A binder to this bacterial SnoaL-like domain-containing protein faces a chemically mixed site. Leucine-rich helices lie beside strands bearing both aromatic and acidic side chains, and loops with exposed backbone border them. The problem is to cover the nonpolar surface without leaving buried polar groups unpaired.

The target sequence: MTPTAIALSLHRALEAGRSGDELRRYFAPDAVTVEHPNLVRPTGGRLALAEMLAASVAGAGLLAGQKYDVHAAVEAGATAILRLTWTGVIARDTGPYRAGDELVAHIAQFVETADGLITSIETFDCYEPMPSS

The starting nanobody: ELQLVESGGGLVQAGGSLTVSCAASGRTDSINWMAWSRQAPGKERELVAGIRRLGWTRYADTVKGRFTISRDNAKNTLYLQMNSLKPEDTAMYYCAASEPFSFMFFFIVTYWGQGTQVTVSG

The predicted pose of the binder on its target:
């Protein structure tokens, strides 16, 4: 399975609302994700696999839906680089968001793989501005 | 651990003004969203106003034009300036802060203060 195909499979699982152990099969045991500073998460973050899976359980149900629209993908060996737009719809009032709010991010996603498993995801996320109050 | 401490509540006459503040301490670096919510007796807690680190704001329709939210990121302090106060603004005012983990797994943890009482007599 190509690095791009693995990344797309993960996107489909997230769009379907999969979380926790349902996501484990996509990742190497030592996998990490890196999110660079952005409008939603100003200090960015780095999560190991166990933290990623726990976060996915904690976040289950906060989105009514989400979508990954990939515009381009480039492969170099075991690396896939995807240019995509992510859209998420908020399911319930929480923090700065109201139910029905739409979040949009334009993302560069770097996916490293080994033996058909993701070893890292690195994202550069450009969120569109929030609606005015 | 993140802690939020409100102050500045009190009794004020209708038409008057009051400022409440919220000091945040502990793990403040990851906090993007801070807000004031209020709860009057017999009512549900409602958002009053919120502000992100870079200044984007949201207001409840009932307070727009009368209340101004601001924050001092260096002091980790949130403010609510309340002008033209009405008896219906009487409530316990709570400071809230939210910390998202990741867009991929999107989740938010919200921390709450103990509240400060604002009473508007008319």
């Amino acid at each position: 399975m190509t690095p791009t195909a693995i990344a797309l499979s993960l996107h489909r699982a997230l769009e379907a609302g999969r979380s926790g152990d349902e996501l484990r099969r996509y990742f190497a045991p030592d996998a990490v994700t890196v999110e660079h500073p952005n409008l939603v998460r100003p200090t960015g973050g780095r999560l190991a696999l166990a933290e990623m899976l726990a976060a996915s359980v904690a976040g289950a149900g906060l989105l009514a839906g989400q979508k990954y629209d990939v515009h381009a993908a480039v492969e170099a060996g075991a690396t896939a680089i995807l240019r995509l737009t992510w859209t998420g719809v908020i399911a319930r009032d929480t923090g700065p968001y109201r139910a029905g709010d739409e979040l949009v991010a334009h993302i560069a996603q770097f996916v490293e793989t080994a033996d058909g498993l993701i070893t890292s995801i690195e994202t550069f996320d450009c969120y569109e501005p929030m609606p005015s109050s | 651990e993140l802690q939020l401490v409100e102050s500045g509540g009190g009794l004020v006459q209708a038409g008057g003004s009051l400022t409440v503040s919220c000091a945040a301490s502990g793990r403040t670096d990851s906090i993007n969203w801070m807000a004031w919510s209020r709860q009057a007796p017999g009512k549900e807690r409602e958002l009053v106003a919120g502000i992100r680190r870079l200044g984007w704001t949201r207001y409840a329709d009932t307070v727009k034009g009368r209340f101004t939210i601001s924050r001092d990121n260096a002091k980790n302090t949130l403010y609510l300036q309340m002008n033209s106060l009405k008896p219906e603004d009487t409530a316990m005012y709570y400071c809230a802060a939210s910390e998202p983990f990741s867009f991929m797994f999107f989740f938010i943890v919200t921390y709450w203060g103990q509240g400060t009482q604002v009473t508007v007599s008319g």

All structures and effects on binding here were computed, not measured. Numbering is sequential along each chain and follows no antibody scheme.

The first variant, R to Q at position 52 with R to Y at position 58, compromised predicted affinity. In the starting CDR2, R52 lay against target M130, while R58 formed a salt bridge with target D101 and hydrogen-bonded to the backbone of P96. The variant could not be placed reliably, so losing those interactions was only a plausible cause.

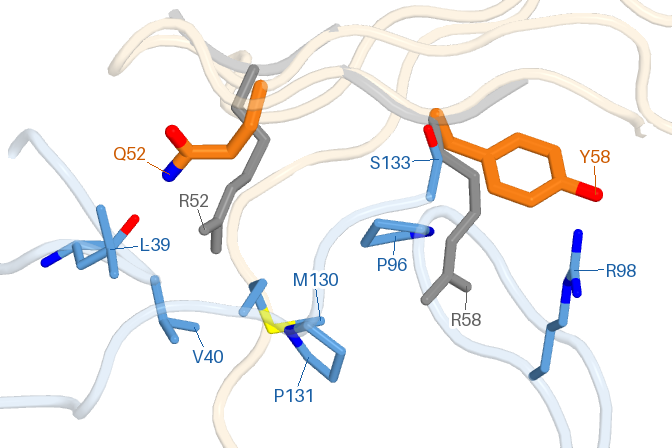
R to Q at 52 and R to Y at 58, overlaid on the earlier pose near target P96, R98 and M130, with old side chains gray, new ones orange and target residues blue. In every panel, a dashed line is a polar contact in that particular model; only those that persist from model to model count as bonds in the text.

Relative to the start, still the working design, Y to L at position 59 was predicted to bind about the same. This CDR2 tyrosine only grazed target R98 and S133, suggesting little to lose, though the variant's pose was uncertain.

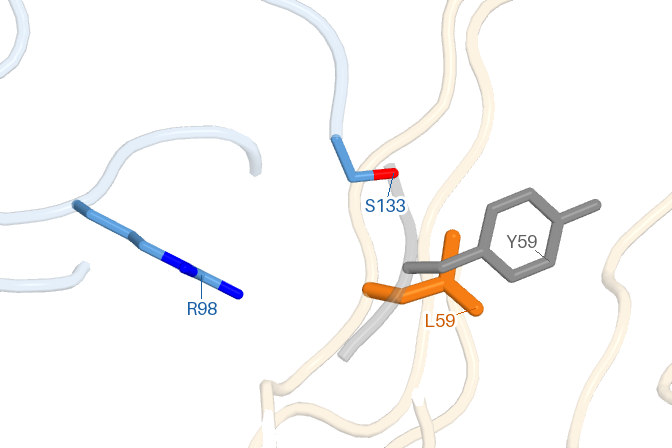
Y to L at 59, beside target R98 and S133.

Carrying N to F at position 32 and F to R at position 103, the binder was expected to attach more firmly, and this became the working design. In CDR1, F32 gave up hydrogen bonds to the target backbone at L39 and V40, kept P42 and added P96. In CDR3, F103 had rested against target Y68, I107, T123 and D125. Arginine instead formed a salt bridge with D125, hydrogen-bonded to Y68, touched W86 and reached E35 through its backbone. Pairing the aspartate probably helped, although this variant could not separate the swaps.

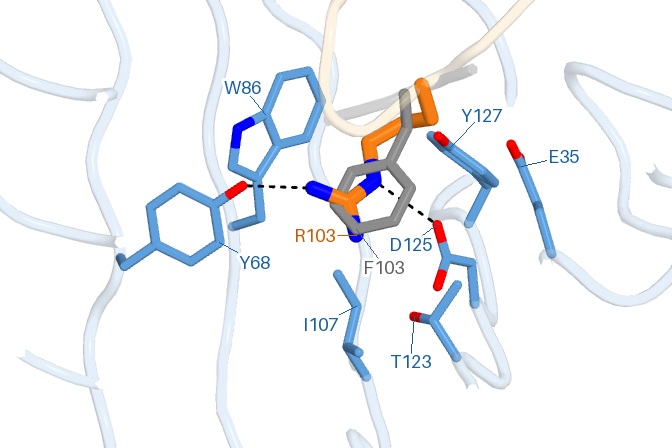
F to R at 103, among target E35, Y68, W86 and D125.

With R to H at position 58 and F to M at position 105, modelled affinity fell. No dependable pose emerged, but the swaps endangered both the salt bridge to target D101 and the ring's packing against target L14, L23, M52, A55 and S56.

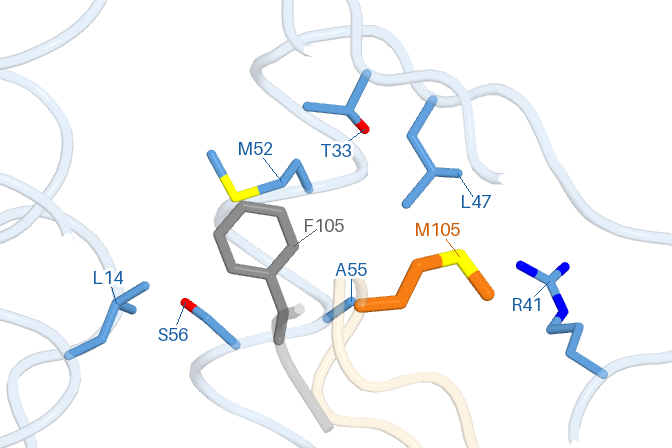
F to M at 105, near target L14, M52, A55 and S56.

In silico, affinity declined with R to K at position 103. Lysine kept the charge, so arginine's broad guanidinium group may have been needed to engage target D125 and Y68 together. There was no trustworthy pose to confirm this.

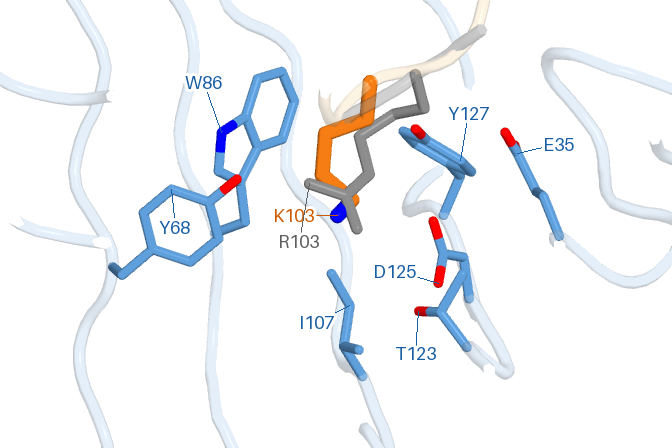
R to K at 103, near target Y68, W86 and D125.

P to M at position 100 greatly boosted predicted affinity and was carried forward. Both CDR3 residues contacted target V40 and R41, but methionine added a backbone hydrogen bond to R41. Binder F32 also gained target V40 and Y97, and binder R53 reached P42. Removing the proline ring plausibly freed the backbone while supplying a pliable nonpolar side chain.

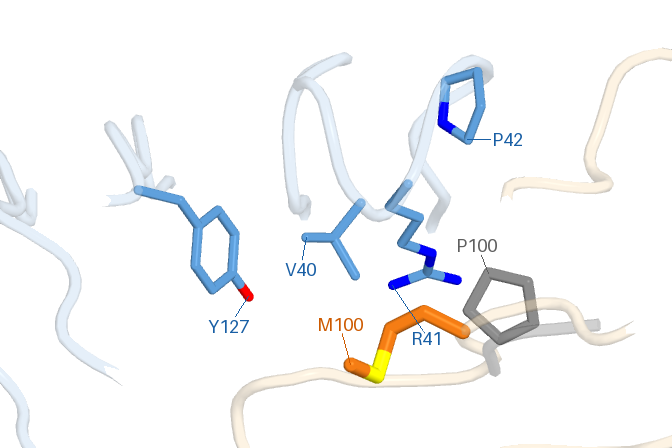
P to M at 100, beside target V40, R41 and P42.

Relative to this working design, F to V at position 32 with S to R at position 102 was predicted to bind far worse. Valine retained only target P42. R102 exchanged serine's hydrogen bond to target E35 for contacts with W86, Y127 and D125, and binder M104 lost its backbone bond to E35. A second arginine beside R103 may have displaced the loop despite its new salt bridge.

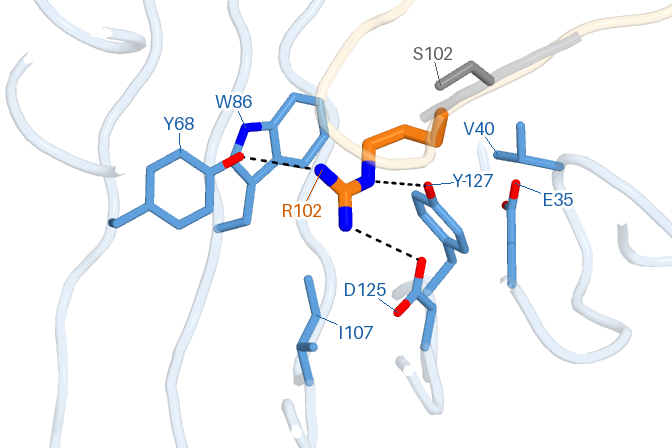
S to R at 102, among target E35, W86, D125 and Y127.

Carrying M to D at position 100, the binder was expected to hold much less firmly. Aspartate still touched target R41 but lost the backbone bond and the V40 contact, while binder F32 and R53 surrendered their recent gains. Despite the nearby positive charge, this spot apparently preferred nonpolar packing.

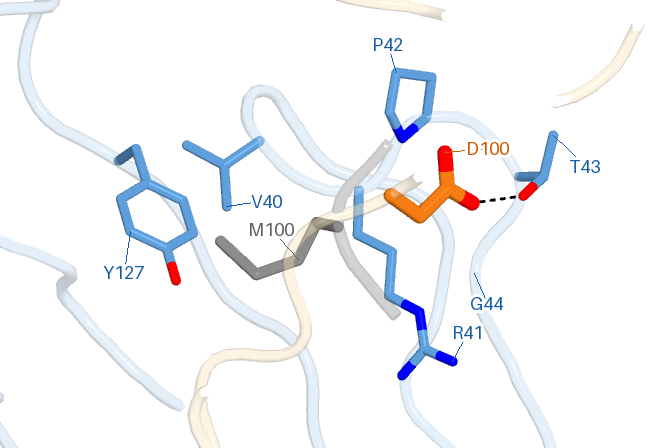
M to D at 100, beside target V40 and R41.

With F to V at position 32 and R to W at position 53, computed affinity stayed about where it was, and neither swap was kept. Valine again touched only target P42, while tryptophan preserved its position's P42 contact and added a hydrogen bond to the target's L39 backbone. A gain may have offset a loss, or both may have mattered little.

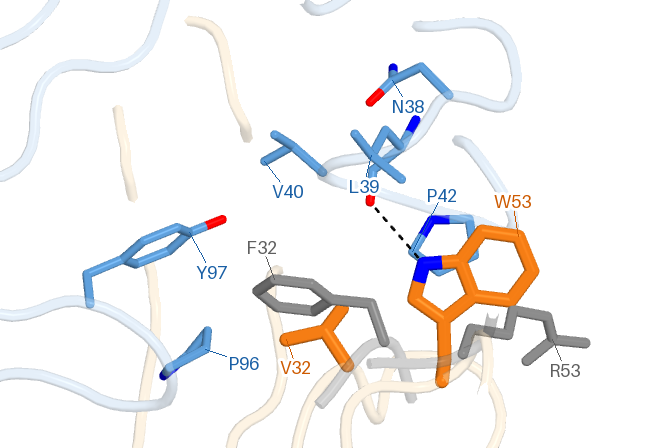
F to V at 32 and R to W at 53, near target L39, P42 and P96.

In silico, R to M at position 52 with F to L at position 101 improved affinity greatly, and both entered the working design. Where arginine had contacted target M130, methionine packed against L39, P96 and M130, a nonpolar cluster that should suit an uncharged chain. L101 kept the backbone bond to target R41 but shed the ring's contacts with target L47 and A55. Binder W56 and T57 gained hydrogen bonds to target P131 and S133. Neither swap was tested alone.

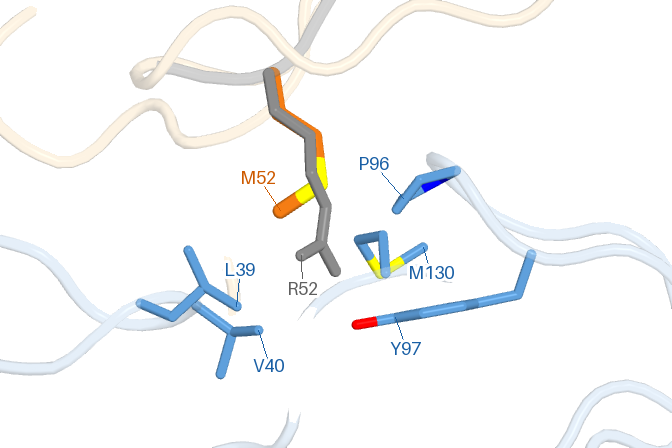
R to M at 52, among target L39, P96 and M130.

M to L at position 52 with R to F at position 103 weakened predicted affinity. Leucine lost target L39. Phenylalanine lay against target W86, A105 and Y127 but could not replace the polar bonds to Y68 and D125. Either loss could have contributed.

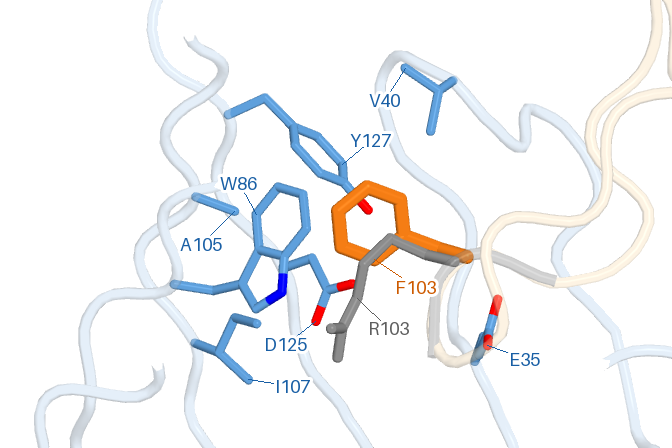
R to F at 103, near target W86, A105, D125 and Y127.

Against the working design, S to R at position 98 with M to L at position 100 was predicted to bind far worse. Serine had only brushed target G95, whereas arginine packed against T94 and G95. Leucine kept V40 and the backbone bond but no longer packed against target R41. Binder W33, R58 and I108 also lost interactions with target G95, D101 and Y97, respectively, suggesting a wider disturbance.

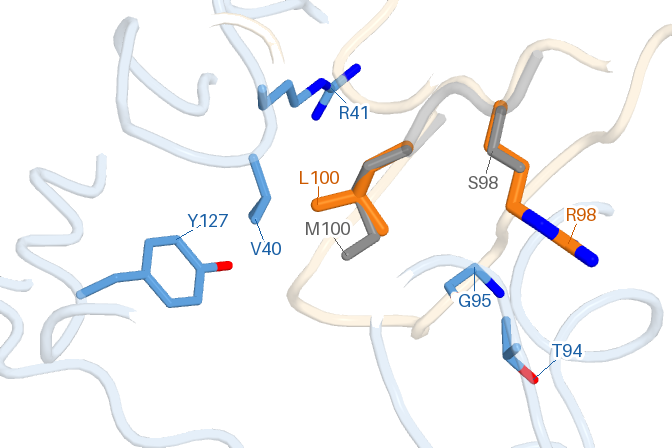
S to R at 98 and M to L at 100, near target V40, R41, T94 and G95.

Carrying M to L at position 52 and R to S at position 103, the binder was expected to attach less firmly. Leucine now touched only target P96. Serine hydrogen-bonded to target E35 and Y127, but the D125 salt bridge disappeared, as did the bonds from binder S102 and M104 to E35. The new polar contacts apparently did not compensate.

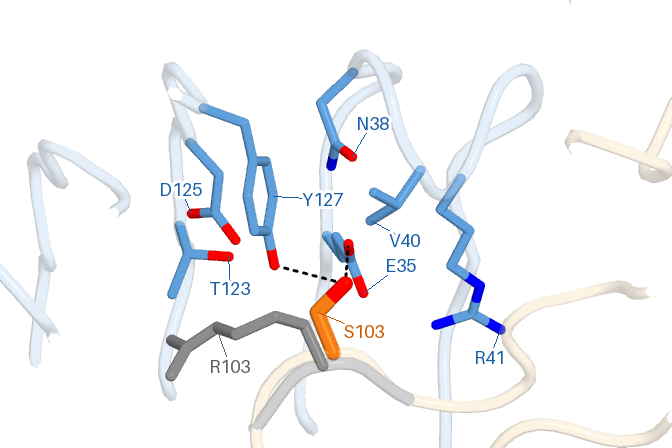
R to S at 103, near target E35, D125 and Y127.

With W to Y at position 56, modelled affinity dropped. The CDR2 tryptophan had covered target M130 and hydrogen-bonded to the P131 backbone. Tyrosine made no persistent contact, perhaps because the smaller ring could not span both.

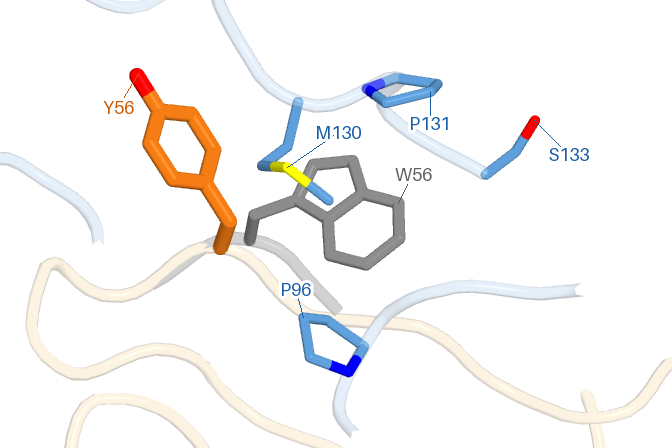
W to Y at 56, beside target M130, P131 and S133.

In silico, affinity declined sharply with D to I at position 29. The CDR1 aspartate had only skimmed target P42 and T43, and isoleucine found no stable partner, so direct contacts did not explain the result. Binder F32, however, lost target V40, P42 and P96, hinting that D29 supported the loop's placement.

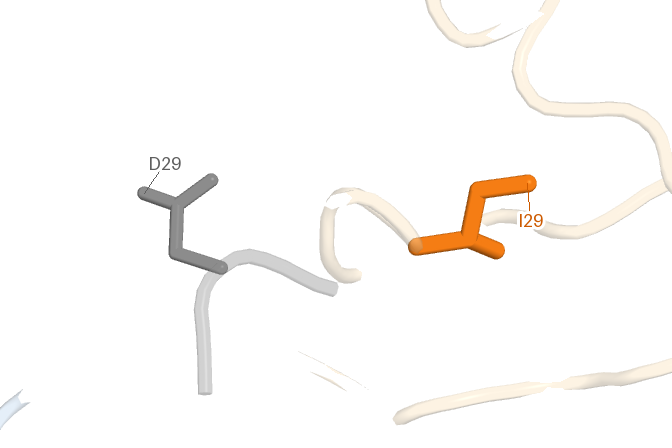
D to I at 29, with the old binder overlaid on the new pose.

M to P at position 100 severely compromised predicted affinity. Proline still packed against target V40 and R41, but the backbone bond to R41 vanished, along with binder S102's bond to target E35. This reversal again suggested that proline constrained the loop unfavorably.

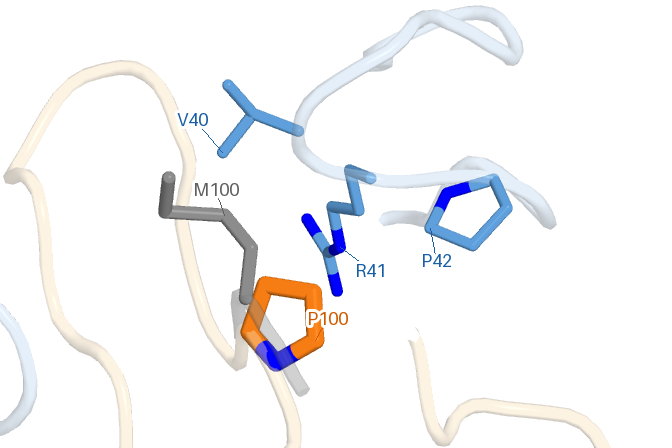
M to P at 100, beside target V40, R41 and P42.

Compared with the working design, F to L at position 32 with M to L at position 104 was predicted to bind about equally, and was not adopted. L32 kept target V40 and P96 while losing P42. L104 reproduced methionine's packing against target T33 and I121 and its backbone bond to E35, consistent with conservative exchanges.

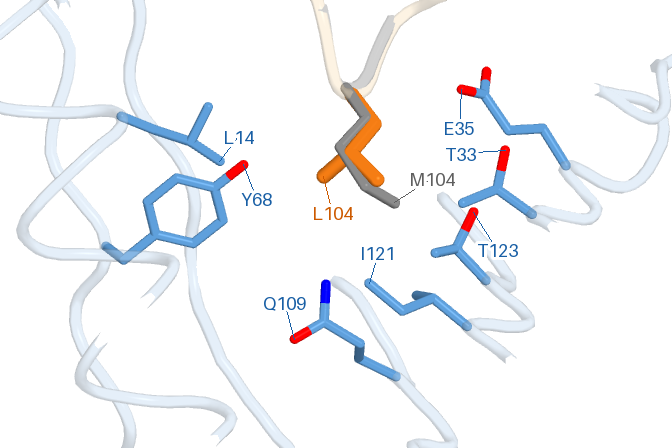
M to L at 104, among target T33, E35 and I121.

The best design overall thus carried F32, M52, M100, L101 and R103. It was predicted to bind far better than the start, with a confidently modelled interface.

Its sequence: ELQLVESGGGLVQAGGSLTVSCAASGRTDSIFWMAWSRQAPGKERELVAGIMRLGWTRYADTVKGRFTISRDNAKNTLYLQMNSLKPEDTAMYYCAASEMLSRMFFFIVTYWGQGTQVTVSG

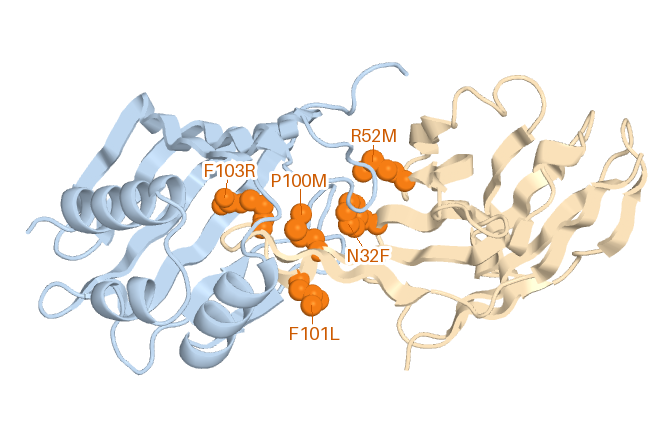
The final complex, with the target pale blue, the binder pale orange and side chains changed from the start as orange spheres.

The predictions favored a CDR3 that paired the target's acids and covered its nonpolar surface. That meant arginine at 103 for target D125 and Y68, with S102 and the backbone of 103 and 104 engaging target E35. Binder F105, F106 and F107 covered the helices, though none was tested alone. Methionine was preferred at 100, against target V40 and R41. In CDR2, the favored set was methionine at 52 (introduced with leucine at 101), tryptophan at 56 for target M130 and P131, and arginine at 58 for target D101. Binder positions 32 and 104 appeared to tolerate other nonpolar residues. The predictions argued against proline or aspartate at 100, lysine at 103, tyrosine at 56 and isoleucine at 29 and, less certainly because they came in paired swaps, against arginine at 98 or 102 and phenylalanine or serine at 103.